Scientist: The target is a MerR family transcriptional regulator from Flavobacteriales, possibly just one domain: MEIKYIKISDYCKNTQIERTFISDLQDEGILVLQQVDNEYCIEEDMLEELEKYSRWHYDLGVNLAGIDAMRHMLQRMQQMEREIQSLKNSLRFFDKD

The starting minibinder is: MVERLRELLAALLEVIARIREGPSPERAERLRRAIERAERLLGDPDADDPDDYIDAMREIFDA

Backbone model:
């Protein structure tokens, strides 16, 4: 199975996202980059996360510490949302038939 | 479960209060309204629908 990678230099050239921002995310452990032939690349799946962090940063003024906190809170919310749906499904299961 | 969601929403508001607002007036206004809705929800002792808390948090994350 092939994973699609995008060069960071190409991505930054075609967007308004600063390379230093991406570098800072990597340094804080928030974003994981791959290095291929002396060029940094990002997996397609991580691009969605980068775009979300970029909206928080550029549009709302959230700094790196805030992004780290907000991503963990989002993950917790999503986990509790899954728990809520699982409980709802269990109640419907007992009522079926 | 509602108590855990109330605690998470309150923690999110604390994080947002400490973070510098963005330069866009339109984004800042959407965030302000999202915060106001969240504060009304937290102040309502009868609010017991978990989905309302999920929706309030998502509105903040997507502002």
């Amino acid at each position: 199975m092939e994973i699609k990678y995008i060069k960071i230099s190409d991505y930054c050239k075609n967007t308004q996202i600063e390379r230093t921002f991406i570098s800072d995310l990597q340094d804080e452990g928030i974003l994981v980059l791959q290095q291929v032939d002396n060029e940094y690349c990002i997996e397609e799946d991580m691009l969605e996360e980068l775009e979300k962090y970029s909206r928080w940063h550029y549009d709302l003024g959230v700094n790196l510490a805030g992004i780290d906190a907000m991503r963990h809170m989002l993950q917790r919310m999503q986990q509790m949302e899954r728990e809520i749906q699982s409980l709802k499904n269990s109640l419907r299961f007992f009522d079926k038939d | 479960m509602v108590e855990r969601l109330r605690e998470l929403l309150a923690a999110l508001l604390e994080v947002i209060a400490r973070i510098r607002e963005g330069p866009s007036p339109e984004r800042a206004e959407r965030l302000r309204r999202a915060i106001e809705r969240a504060e009304r929800l937290l102040g309502d002792p009868d609010a017991d629908d978990p989905d309302d808390y999920i929706d309030a948090m998502r509105e903040i994350f997507d502002a």

Where do they meet?

Colleague: Mostly along a helical, methionine-rich surface. Binder helices 1 and 3 cover target M70, M73, M77, M80 and I84, while binder arginines pair with target D59, E81 and E83. The end of helix 1 approaches the target's G61 to N63 loop. All structures and binding outcomes here are computed predictions, not measurements.

Scientist: Binder L8 rests on target M73, R76 and M77, I19 on target V62 and G66, and D51 pairs with target K88. Which direction does binding move with L8I/I19H/D51M?

Colleague: Upward, in the prediction, making this the current lead. H19 hydrogen-bonds with target N63, M51 lies against target I84, and I8 only grazes the target. New polar bonds at the loop may help, but the three substitutions share the credit.

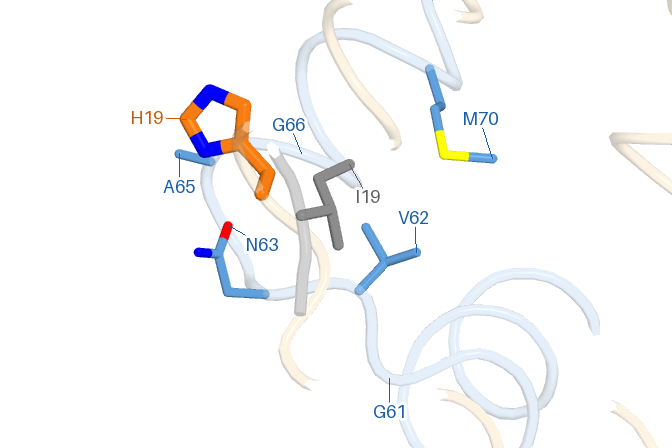
I19H beside target V62, N63, A65 and G66, with the old side chain gray, the new one orange and target residues blue. Each close-up shows one of several predicted models, with close polar atoms joined by dashes; the text goes by what most predictions agree on, which may be fewer bonds.

Scientist: Binder loop residues G22 and S24 skim the target, while F61 in helix 3 nestles among target W56, M70, M73, L74 and M77. Is G22Q/S24N/F61D a weaker or stronger partner?

Colleague: Much weaker, it appears, with no reliable predicted complex. Putting a charged aspartate into that hydrophobic pocket is the likeliest cause, though the loop substitutions could contribute.

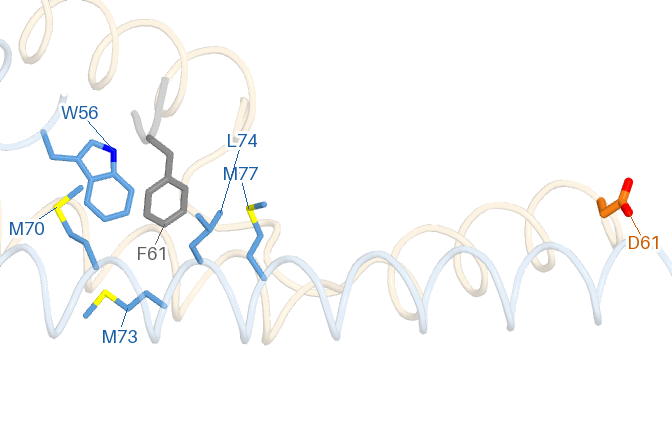
F61D superimposed on the earlier pose, among target W56, M70, M73, L74 and M77.

Scientist: Binder H19 bonds with target N63 and touches target A65 and G66; R40 in helix 2 has no lasting contact. What would you anticipate from H19N/R40E?

Colleague: A predicted decline. N19 keeps the backbone bonds but loses another hydrogen bond to target N63 and the contact with target A65. Asparagine may fill this spot less well, although the charge reversal could also matter.

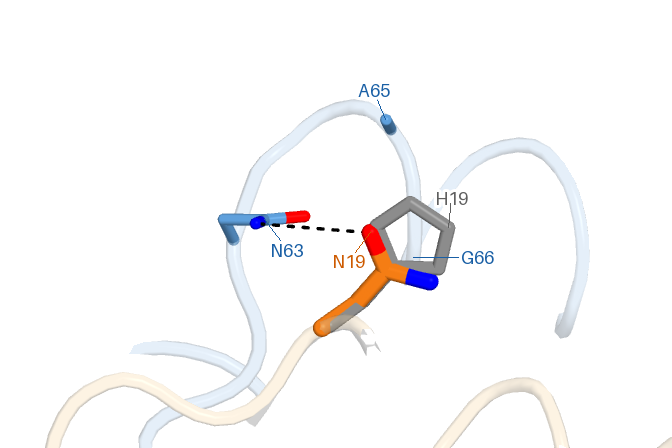
H19N beside target N63, A65 and G66.

Scientist: Binder I54, in helix 3, lies against target M77, E81 and I84. Does I54N still hold on as well?

Colleague: No, it is predicted to hold far less well, and no convincing pose emerges. A polar amide probably cannot replace isoleucine's hydrophobic packing.

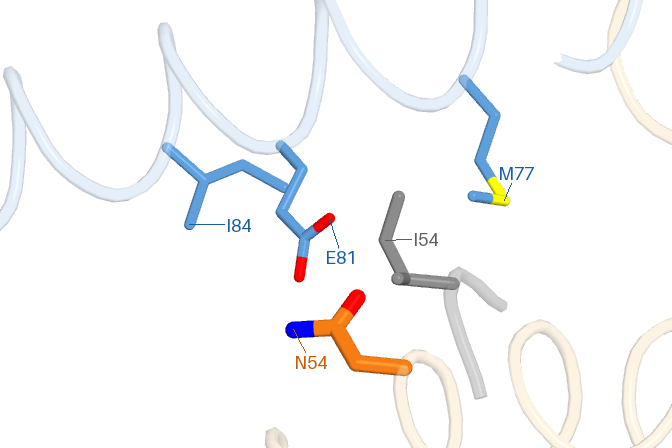
I54N superimposed on the earlier pose, near target M77, E81 and I84.

Scientist: Binder A11 in helix 1 brushes target M73, and R27 in helix 2 forms a salt bridge with target D59. Which way does binding move with A11G/R27H?

Colleague: Upward, as modelled, and this becomes the current lead. H27 hydrogen-bonds to target D59, G11 still brushes target M73, and H19 loses two hydrogen bonds to target N63. Those contacts don't readily explain the gain.

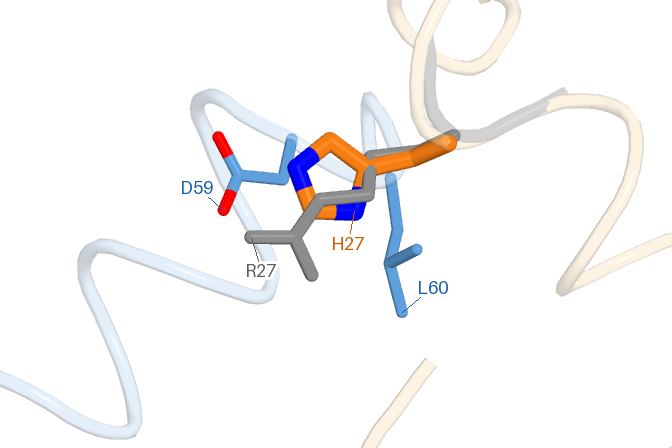
R27H beside target D59 and L60.

Scientist: Binder I16 touches target M70, S24 now bonds to the backbone of target D59, and R58 pairs with target E81. Is I16K/S24Y/R58M weaker or stronger?

Colleague: Far weaker, by prediction, without a dependable pose. Charge beside a methionine, a bulkier loop residue and a lost salt bridge could each be responsible.

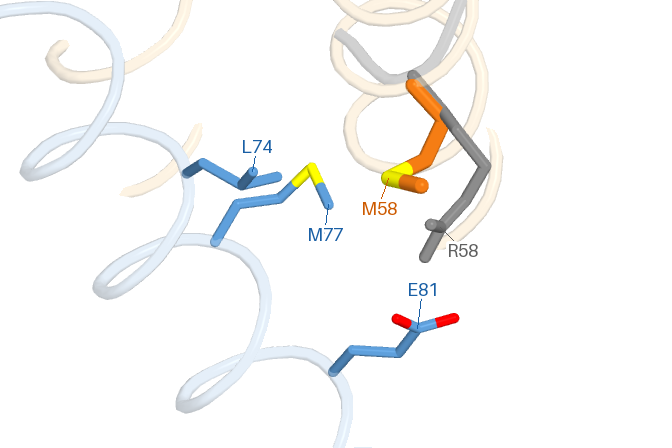
R58M superimposed on the earlier pose, near target L74, M77 and E81.

Scientist: In binder helix 1, V15 sits against target G66, A69, M70 and M73, and H19 against target N63, A65 and G66. What would you expect from V15F/H19K?

Colleague: A steep predicted decline, with no trustworthy placement. Phenylalanine may be too large where the helices come close, but the lysine could also be at fault.

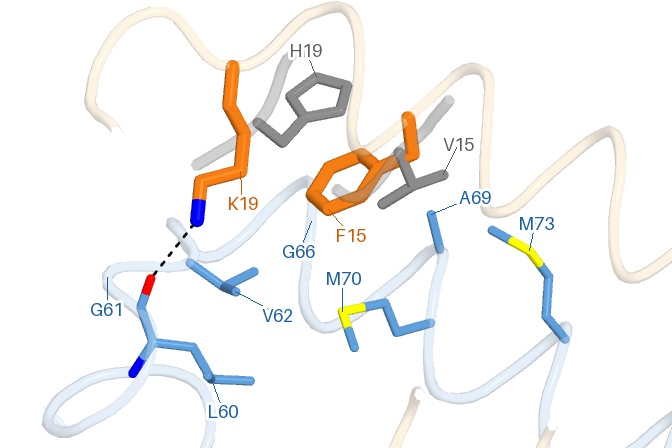
V15F/H19K near target V62, G66, A69, M70 and M73.

Scientist: Binder G11 hardly reaches target M73. Does G11A, which restores alanine, hold on as well?

Colleague: Yes, about as well in the prediction, so the current lead keeps glycine. A11 makes fuller contact with target M73 to no evident benefit. That suggests R27H supplies the earlier gain.

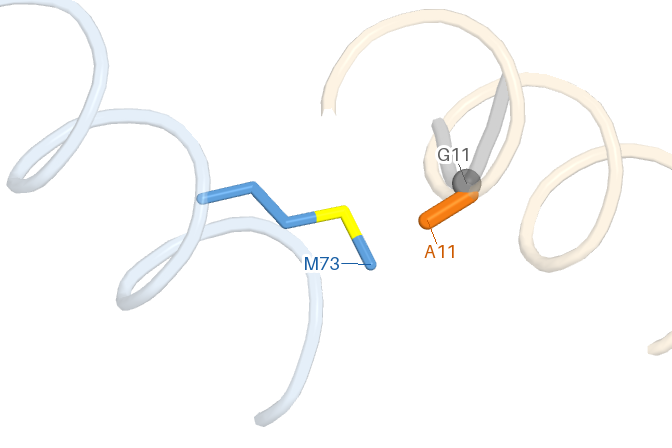
G11A beside target M73.

Scientist: Binder I8 touches target R76, and F61 fills the pocket by target W56. Which direction does binding move with I8V/F61A?

Colleague: Sharply downward, as computed. V8 touches target M73, R76 and M80. A61 keeps the backbone hydrogen bond to target W56 but rests only against target L74. Emptying the pocket is the probable cause, though F61A isn't isolated here.

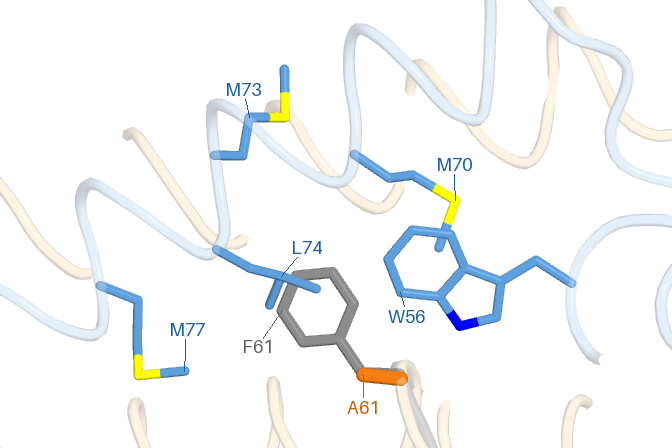
F61A among target W56, M70, M73, L74 and M77.

Scientist: Binder L12 in helix 1 covers target M70 and M73, and M57 in helix 3 meets target M77. Is L12A/M57Q a weaker or stronger partner?

Colleague: Much weaker, it appears; the prediction settles on no clear pose. One side chain shrinks and the other turns polar, which plausibly leaves the target's methionines poorly covered.

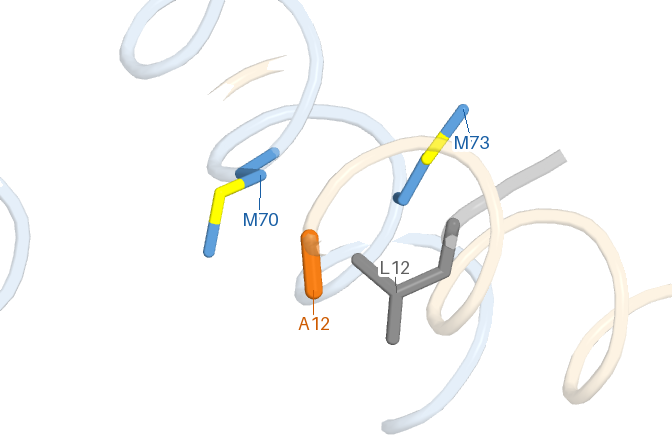
L12A superimposed on the earlier pose, beside target M70 and M73.

Scientist: Binder loop residue P23 leans on target L60. If you tried P23Y, what would you anticipate?

Colleague: Essentially no predicted change, so proline stays. Y23 only skims target D59, L60 and G61. Nearby binder residues gain hydrogen bonds while I16 and R20 lose packing, perhaps an even trade.

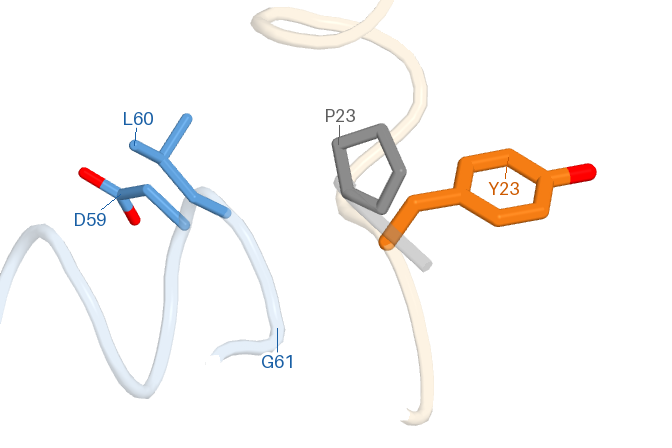
P23Y near target D59, L60 and G61.

Scientist: Back to binder L12, against target M70 and M73. Does L12F hold on as well as before?

Colleague: No, its modelled hold is far poorer. F12 touches the same methionines, but binder F61 loses contact with target M73. The larger ring may crowd the shared pocket.

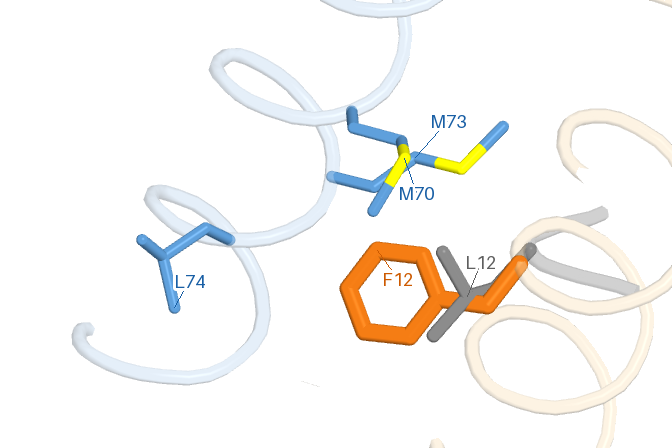
L12F beside target M70, M73 and L74.

Scientist: Binder I60, in helix 3, just grazes target L60. Which way does binding move with I60V?

Colleague: Upward, the prediction says, and this is now the current lead. V60 remains peripheral, but H19 regains a hydrogen bond to target N63 and I54 picks up target I84. The smaller side chain may help indirectly, by letting the helices settle differently.

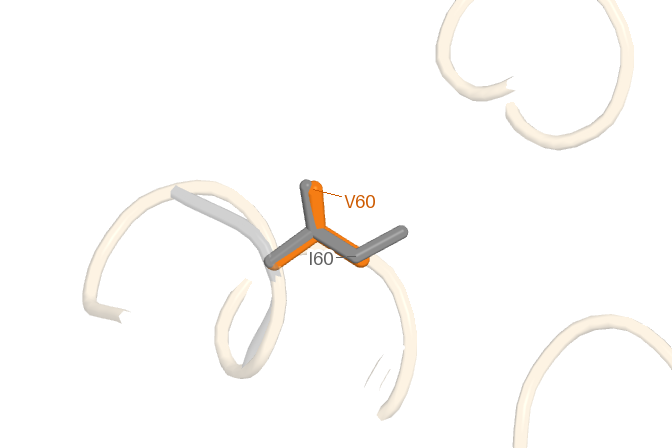
I60V in the binder, with no target residue close enough to draw.

Scientist: Binder R58 lies on target M77 and pairs with target E81, while terminal A63 brushes target L60. Is R58K/A63V weaker or stronger?

Colleague: Far weaker, as predicted. K58 keeps the salt bridge but leaves target M77, V63 has no lasting contact, and I54 loses target I84. Arginine may supply packing as well as charge, though A63V could share the blame.

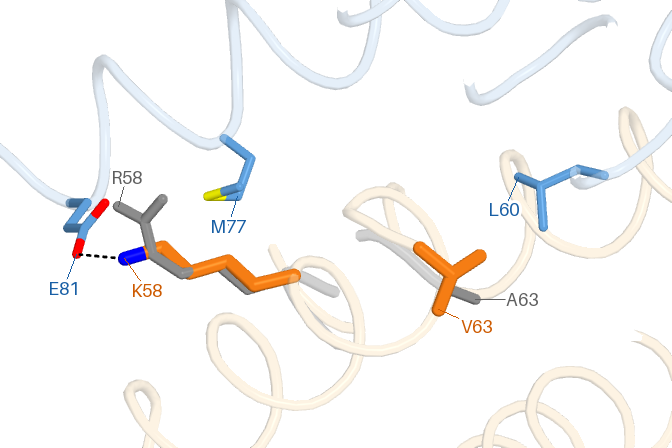
R58K/A63V with target L60, M77 and E81.

Scientist: Binder R4 in helix 1 touches target M80 and pairs with target E83; R33 in helix 2 has no stable contact. What would you anticipate from R4E/R33E?

Colleague: A large predicted decline. E4 keeps target M80 but pairs with target R76 instead, and binder I54 and F61 both lose packing. The new pairing may pull the binder out of position, or the two charge reversals may unsettle its fold.

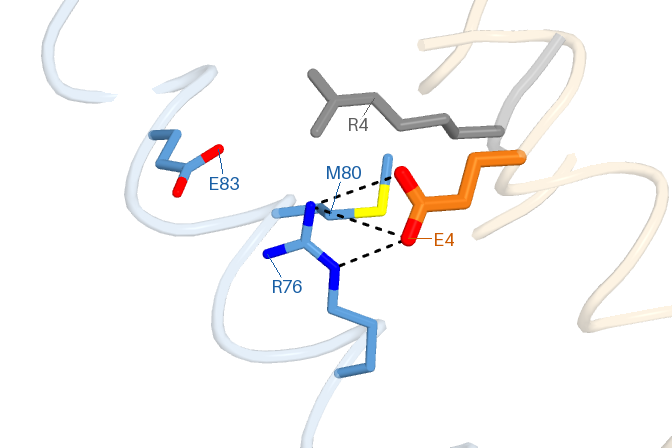
R4E near target R76, M80 and E83.

Scientist: Binder H19 hydrogen-bonds with target N63 and touches target G66. Does H19Y still hold on as well?

Colleague: No, it is expected to hold far less well, with no credible pose. Tyrosine is probably too long to reproduce histidine's fit against the loop.

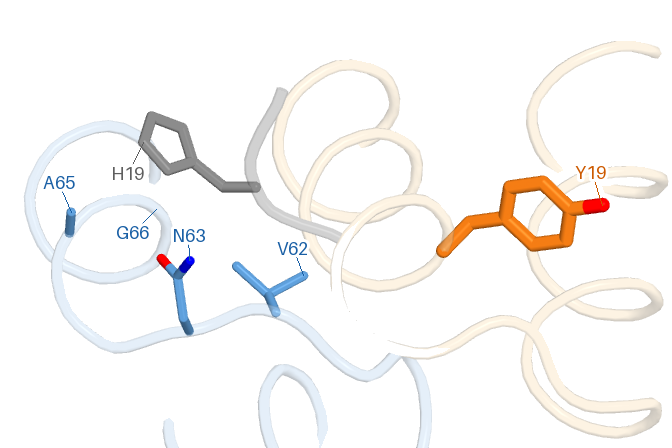
H19Y superimposed on the earlier pose, near target V62, N63, A65 and G66.

Scientist: Which design comes out best overall?

Colleague: The one carrying L8I/A11G/I19H/R27H/D51M/I60V. It is predicted to bind far better than the start, with a confidently modelled interface: MVERLREILAGLLEVIARHREGPSPEHAERLRRAIERAERLLGDPDADDPMDYIDAMREVFDA

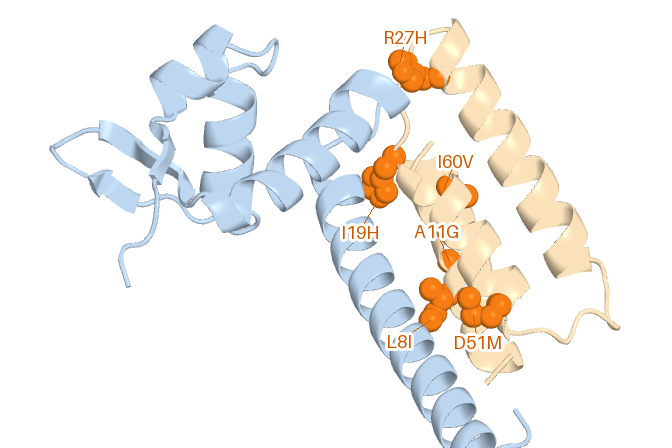
The whole final complex, with the target pale blue, the binder pale orange and side chains that differ from the start as orange spheres.

Scientist: So what does this target want from a binder?

Colleague: The predictions favor well-fitted hydrophobic side chains along its methionine-rich surface. The clearest cases are binder L12, where an aromatic ring is costly, and I54, where a polar amide is. Combined substitutions also point to keeping a large aromatic at binder position 61, and less directly to V15, I16 and M57.

Around that core, they favor binder H19 against target N63, H27 beside target D59, and probably R4 and R58 opposite target E83 and E81. Valine is preferred to isoleucine at binder position 60, while positions 11 and 23 show some tolerance. They argue against putting charge or cavities into the core, adding bulk at binder positions 12 and 19, and assuming that a preserved salt bridge makes a variant safe.